# Fitting a helical minibinder to a hemerythrin-like protein

The target was a hemerythrin-like metal-binding domain protein from Alphaproteobacteria. Its site comprised a helical surface of mixed nonpolar and charged residues, together with an adjoining loop.

Target sequence: MSYEGSFPHAWETGIAEIDDDHRHLFKTLNEFIATDGKSLVDDSHILDWFLAELMNHFEKEERIMEMHGYRAAGEHRDHHRYVFKQLVALKDKNLSPTELAHECQKALIRDLLVKDLPFKEFMQKRKAAG

Starting binder, 81 residues: MSAKALIKLLAKGVGGSSDSEALIKAAEKLFRELVREIIYLYARIRRAKENGDKKEYRKAKKEYNEAERDSEIVLRWLAAQ

In silico complex, binder last:
Amino acid sequence: MSYEGSFPHAWETGIAEIDDDHRHLFKTLNEFIATDGKSLVDDSHILDWFLAELMNHFEKEERIMEMHGYRAAGEHRDHHRYVFKQLVALKDKNLSPTELAHECQKALIRDLLVKDLPFKEFMQKRKAAG
Amino acid sequence: MSAKALIKLLAKGVGGSSDSEALIKAAEKLFRELVREIIYLYARIRRAKENGDKKEYRKAKKEYNEAERDSEIVLRWLAAQ
Repeated sequence: MSYEGSFPHAWETGIAEIDDDHRHLFKTLNEFIATDGKSLVDDSHILDWFLAELMNHFEKEERIMEMHGYRAAGEHRDHHRYVFKQLVALKDKNLSPTELAHECQKALIRDLLVKDLPFKEFMQKRKAAG
Repeated sequence: MSAKALIKLLAKGVGGSSDSEALIKAAEKLFRELVREIIYLYARIRRAKENGDKKEYRKAKKEYNEAERDSEIVLRWLAAQ
């Protein structure tokens, strides 16, 4: 299944800094896949680019979650380290640049749907049950 | 600490524990800088090829290969933390 669509509104957390990162990453990966690696990023370094961007993105998410007293922030940080290690391990596989870009998209979507949207729900409820 | 010194330190496996938050953050910053450099050097290599500039091509390619090697050292160390 292709991830060709625009970034769905339902995937927005409501936090501009996080949502801007998600849109940027998705757009770049989609353009890379759609152009068969003829985007601005060297096709041999798509994974390195994604890892570098992801480090910065994860740091922002973790800082924002801690700032708002989100109790699962530590668990989210642990998940980020797991995702990072799984992606680094892809370097030892014989994947094409396009296959790597698809793996990066899947990791981003999984992190967003499983971990980031629960944080959105926490922010929306705004209850003292913190 | 210089980037070169930090890369040497990480190549030796120094730290080994999760206690050194400052070292991990420095390595993360260094990795992001190396990736930006690699992307820049790739563009230099392409431009040198288009212009027929053999000296610039060889220089940019050498720098590119060094940055790739360094980034791999840093990345592998980070993944081990």

All structures and binding effects described here were computed, not measured. The binder met the site with its second and third helices. Each round mutated the template, meaning the best design so far, and was judged against it. Mutations always refer to the binder.

## The central helical face

Round 1 tested E72R on helix 3, where Glu72 formed a salt bridge with the target's Lys91. Predicted binding was essentially unchanged, so the template stayed. Arginine found no lasting partner, and the bridge from binder Arg76 to target Asp92 also disappeared, suggesting that these bridges mattered little in the starting design.

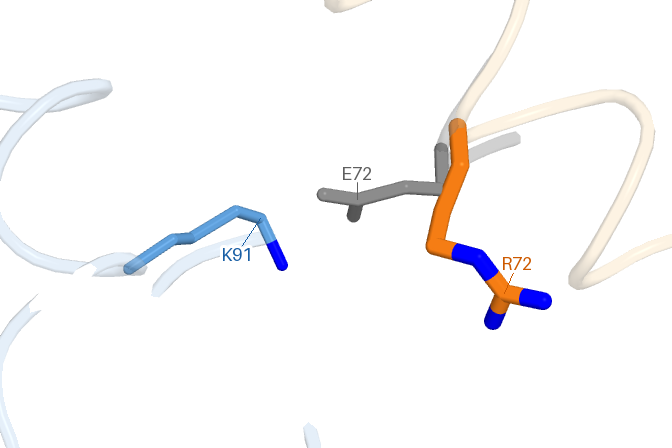
E72R beside target Lys91, with the old side chain gray, the new one orange and target residues blue. These views use one predicted model apiece and draw its polar contacts as dashes; the description keeps to bonds found in a majority of the models.

In round 2, L75H replaced a helix 3 leucine nestled among the target's Leu51, Phe84, Val88 and Lys91. The mutation reduced predicted binding and was dropped. The binder could no longer be placed reliably, perhaps because a polar ring suited this largely nonpolar patch poorly.

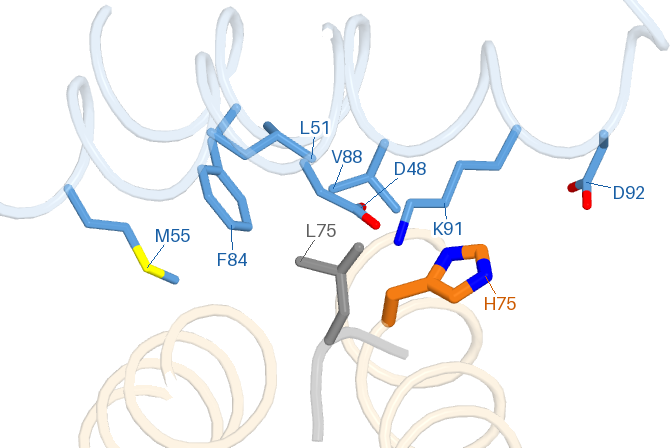
L75H among target residues including Leu51, Phe84, Val88 and Lys91.

Round 3 made F31Y on helix 2, where Phe31 rested against the target's Leu51, Ala52 and Met55. Predicted binding improved greatly, and this became the template. Tyrosine kept those contacts and hydrogen-bonded to target Asp48, while binder Arg46 gained contact with target Val41. The hydroxyl probably added a polar anchor without sacrificing the ring's fit.

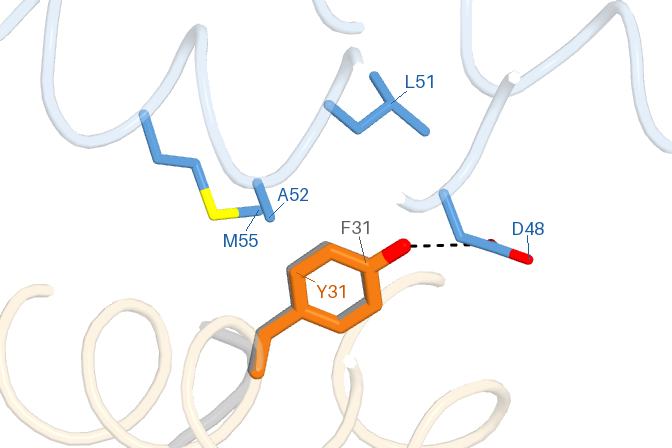
F31Y with target Asp48, Leu51, Ala52 and Met55.

## The charged flanks and nearby loops

Round 4 combined E28K/Y42H/S71R. On helix 2, Glu28 touched target Met55, and Tyr42 touched target Val41 and Asp42; Ser71 on helix 3 had no regular partner. Predicted binding improved, and all three mutations entered the template. Lys28 kept Met55 and bridged to target Glu59, His42 retained Asp42, and Arg71 bridged to target Asp48 despite lying near the like-charged Lys91. Matching positive charges to acidic residues plausibly helped, although no single mutation could be credited.

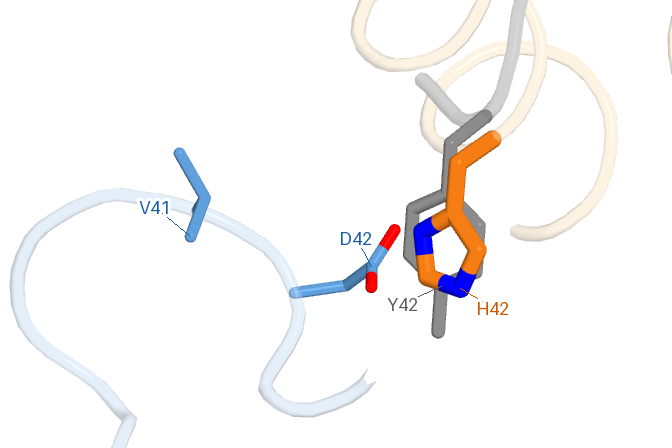
Y42H near target Val41 and Asp42.

S18P, in round 5, altered a binder loop residue that lay clear of the target. It made no appreciable difference to predicted binding and was not kept. The proline likewise stayed out of contact.

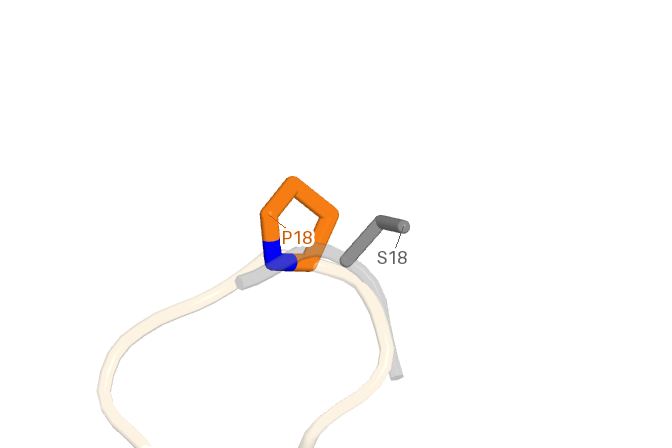
S18P, with no target residue close enough to draw.

Round 6 paired R32Q/Y64E. Arg32 on helix 2 leaned on target Ala52, and Tyr64 on helix 3 on target His45. Predicted binding was sharply reduced, and the template stood. Gln32 still touched Ala52 and hydrogen-bonded to its backbone and to target Asn56, but Glu64 lost His45. Both mutations made the binder more negative, which may have been unfavorable opposite an acidic stretch of the target.

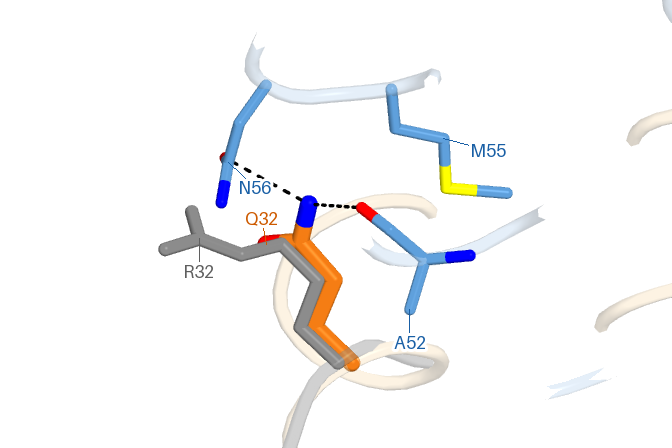
R32Q beside target Ala52, Met55 and Asn56.

Round 7 tried E72N, at a glutamate that now only grazed target Lys91. This reduced predicted binding and was set aside. Asparagine had no persistent partner, and binder Glu68 lost its hydrogen bond to target His45, although binder His42 moved against that residue. Since arginine had been tolerated here in an earlier template, the contacts offered no clear explanation.

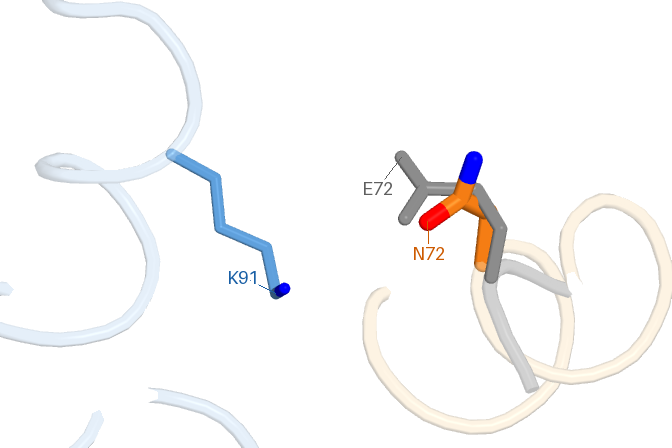
E72N near target Lys91.

In round 8, R32F replaced the arginine lying against target Ala52. Predicted binding was reduced, so Arg32 remained. The ring touched both Ala52 and target Asn56, yet the added contact did not pay. As with glutamine, the loss of positive charge was a plausible cause.

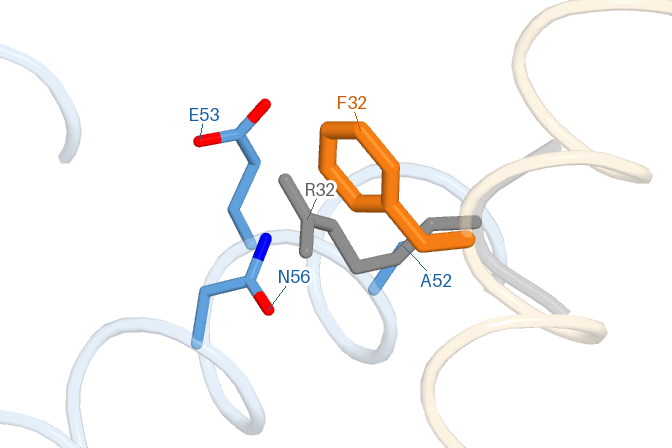
R32F with target Ala52, Glu53 and Asn56.

Round 9 introduced K28E/Y31H. Lys28 contacted target Met55 and Glu59, while Tyr31 spanned Leu51, Ala52 and Met55 and hydrogen-bonded to Asp48. A large reduction in predicted binding ruled the pair out. Glu28 lost the salt bridge and merely brushed Met55, and His31 reached only Ala52 and Met55. Charge reversal and the shorter ring may both have contributed.

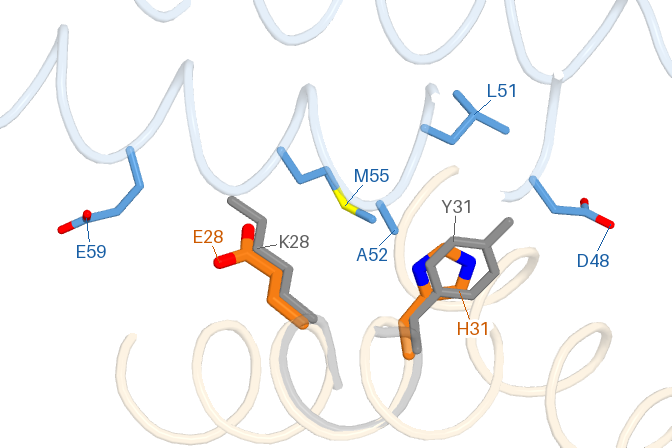
K28E/Y31H opposite target Asp48, Leu51, Ala52, Met55 and Glu59.

## Helix 3 and the target's His45 loop

R76K, in round 10, changed the arginine that bridged to target Asp92. Predicted binding held level, and the template was retained. Lysine formed no stable contact, again suggesting that this bridge was dispensable.

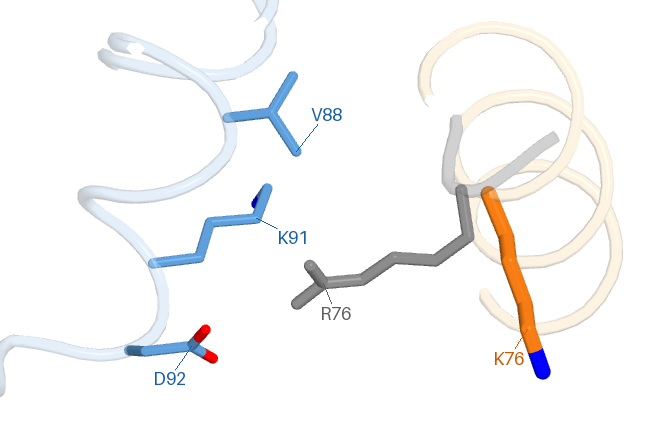
R76K near target Val88, Lys91 and Asp92.

Round 11 made Y64P, replacing the ring that rested on target His45. Predicted binding was about the same, and the mutation was not adopted. Proline made no lasting contact, and binder Glu68 lost its bond to His45. However, binder His42 shifted from target Asp42 to His45, and binder Ile39 reached target Trp49, which may have compensated.

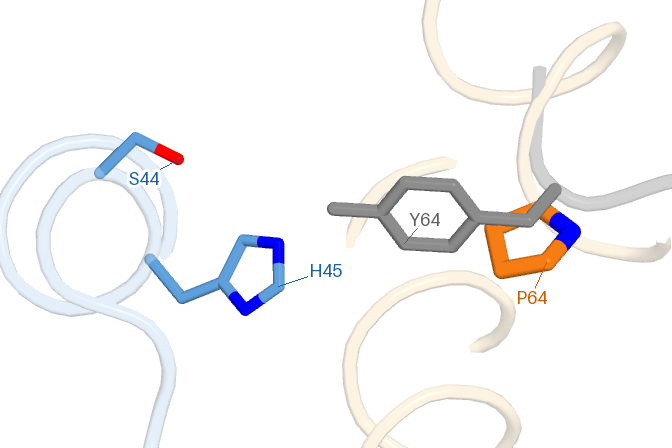
Y64P beside target Ser44 and His45.

Round 12 combined R71E/L75F. Arg71 paired with target Asp48, and Leu75 filled the patch around target Phe84 and Val88. Predicted binding was severely reduced, leaving the template in place. No trustworthy arrangement of the complex emerged. Glutamate could have repelled Asp48 and phenylalanine could have crowded the patch, but their effects were not separable.

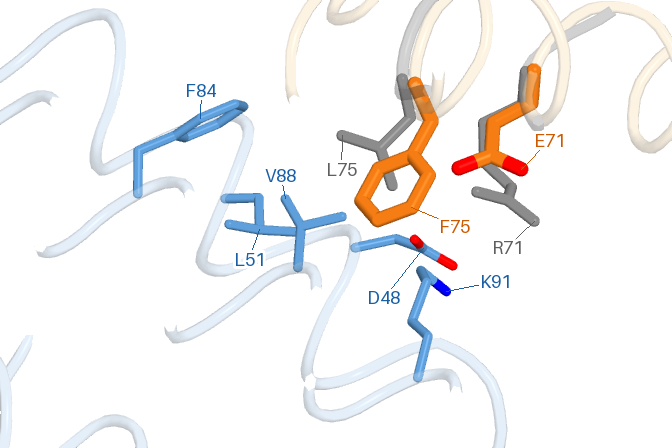
R71E/L75F laid onto the template's pose, with target Asp48, Leu51, Phe84, Val88 and Lys91.

In round 13, I38A/E68I altered two neighbors of target His45: Ile38 on helix 2 pressed against it, and Glu68 on helix 3 hydrogen-bonded to it. Predicted binding improved, and the pair joined the template. Ala38 only skimmed His45 and Ile68 had no regular partner, but binder Ile39 now touched His45 and binder His42 hydrogen-bonded to it. Binder Tyr31 also gained a hydrogen bond to the backbone of target Asp48. Removing bulk and a negative charge may have let these neighbors settle more favorably.

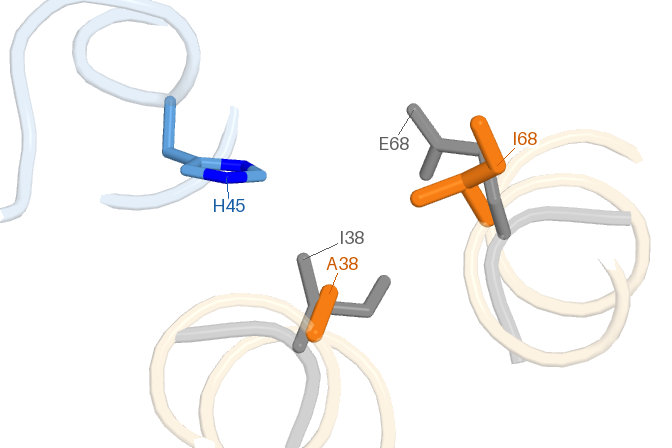
I38A/E68I around target His45.

## The periphery and the target's Phe84 patch

Round 14 tested G16A/I45V, in a binder loop and helix 2 respectively, where neither residue engaged the target. Predicted binding hardly moved, and neither mutation was kept. Both replacements also remained outside the interface.

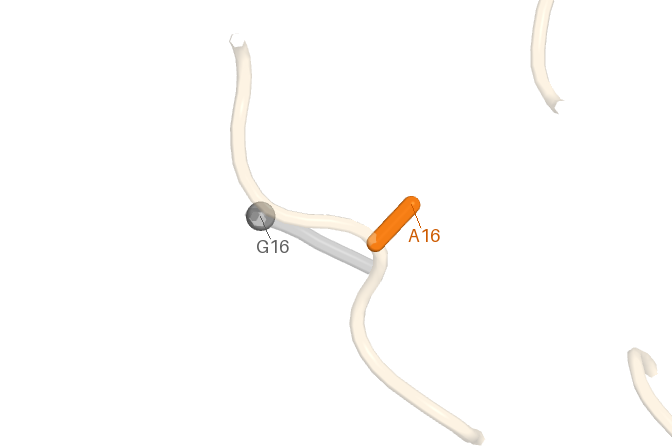
G16A, with no target residue within drawing range.

Round 15 made Y64F/L78F on helix 3. Tyr64 now both touched and hydrogen-bonded to target His45, and Leu78 lay against target Met55 and Phe84. The pair reduced predicted binding and was discarded. Both phenylalanines kept the nonpolar contacts, but the hydrogen bond was gone. Because proline had earlier been tolerated at position 64, extra bulk at 78 was a reasonable suspect, though untested alone.

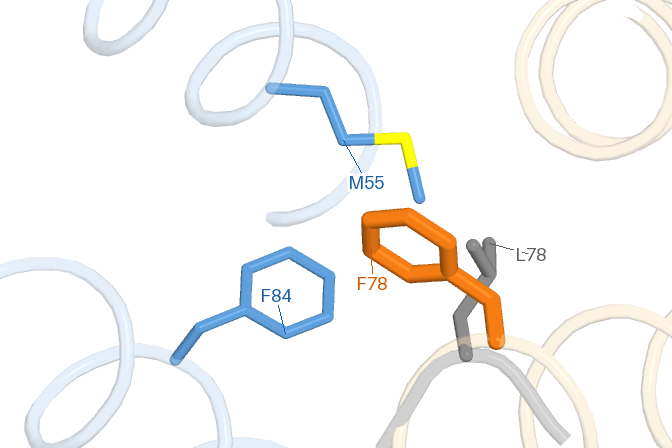
L78F against target Met55 and Phe84.

Round 16 brought L75Y/Q81M, changing the leucine amid target Leu51, Phe84, Val88 and Lys91 and the terminal glutamine that grazed target Arg81 and Lys85. Predicted binding was greatly reduced, and the template was kept. Met81 remained marginal, whereas Tyr75 lost Leu51 and Phe84, and binder Tyr31 lost its backbone hydrogen bond. Together with the histidine and phenylalanine variants, this suggested that rings fitted poorly at position 75.

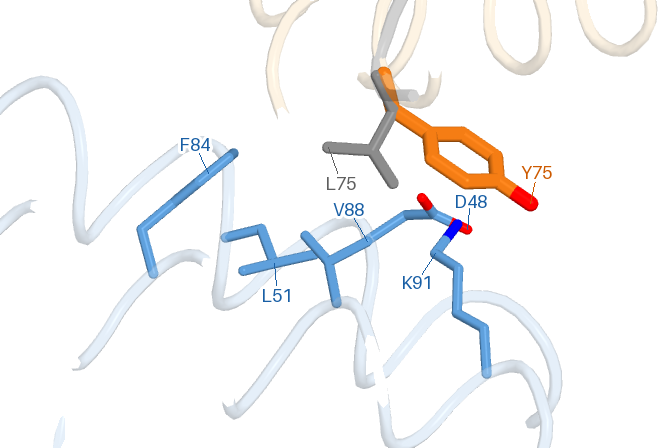
L75Y with target Asp48, Leu51, Phe84, Val88 and Lys91.

Round 17 tried A43R/R46K at helix 2 positions that had no consistent target partner. Predicted binding was effectively unchanged, and the pair was not carried forward. Arg43 hydrogen-bonded to the backbone of target Leu40, and Lys46 bridged to target Asp42. Such peripheral bonds may gain little over contact with water.

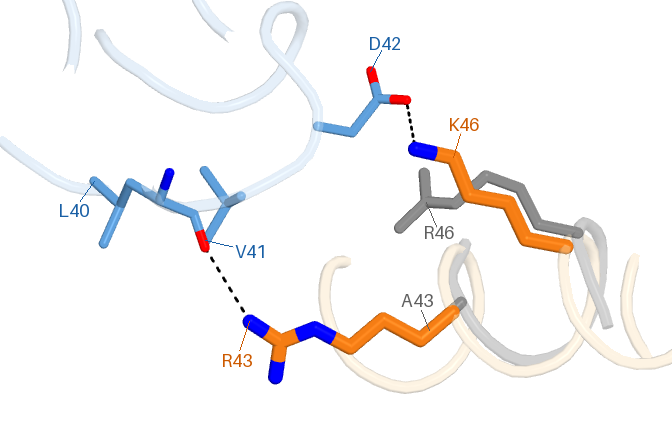
A43R/R46K near target Leu40, Val41 and Asp42.

## What the site asks of a binder

The best design was the template from round 13, carrying E28K/F31Y/I38A/Y42H/E68I/S71R. Its interface was modelled with confidence, and its predicted binding was greatly improved over the start.

Final binder: MSAKALIKLLAKGVGGSSDSEALIKAAKKLYRELVREAIYLHARIRRAKENGDKKEYRKAKKEYNEAIRDREIVLRWLAAQ

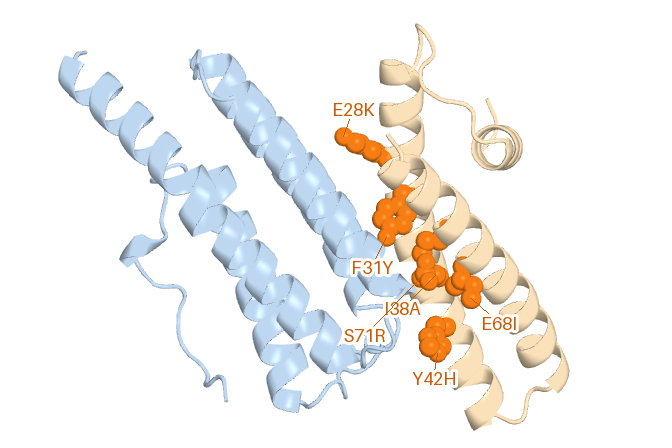
The final complex, with the target pale blue, the binder pale orange and side chains that differ from the start as orange spheres.

The predictions favored a core built on binder Tyr31 and Leu75. Position 31 was best served by a ring covering target Leu51, Ala52 and Met55, with a hydroxyl reaching Asp48. Position 75 suited a branched aliphatic side chain against target Leu51, Phe84 and Val88, supported by binder Leu78 and Ala79.

Around this core, they favored positive side chains: binder Lys28 and Arg32 toward target Glu59, and Arg71 toward target Asp48. Near target His45, they preferred small Ala38 together with uncharged Ile68, leaving binder Ile39, His42 and Tyr64 to make contact. Much of this evidence came from combined mutations.

The predictions argued against rings at position 75 and possibly 78, acids at 28 and 71, replacing Arg32 with a neutral residue, and asparagine at 72. Additional polar bonds at the rim brought no computed benefit.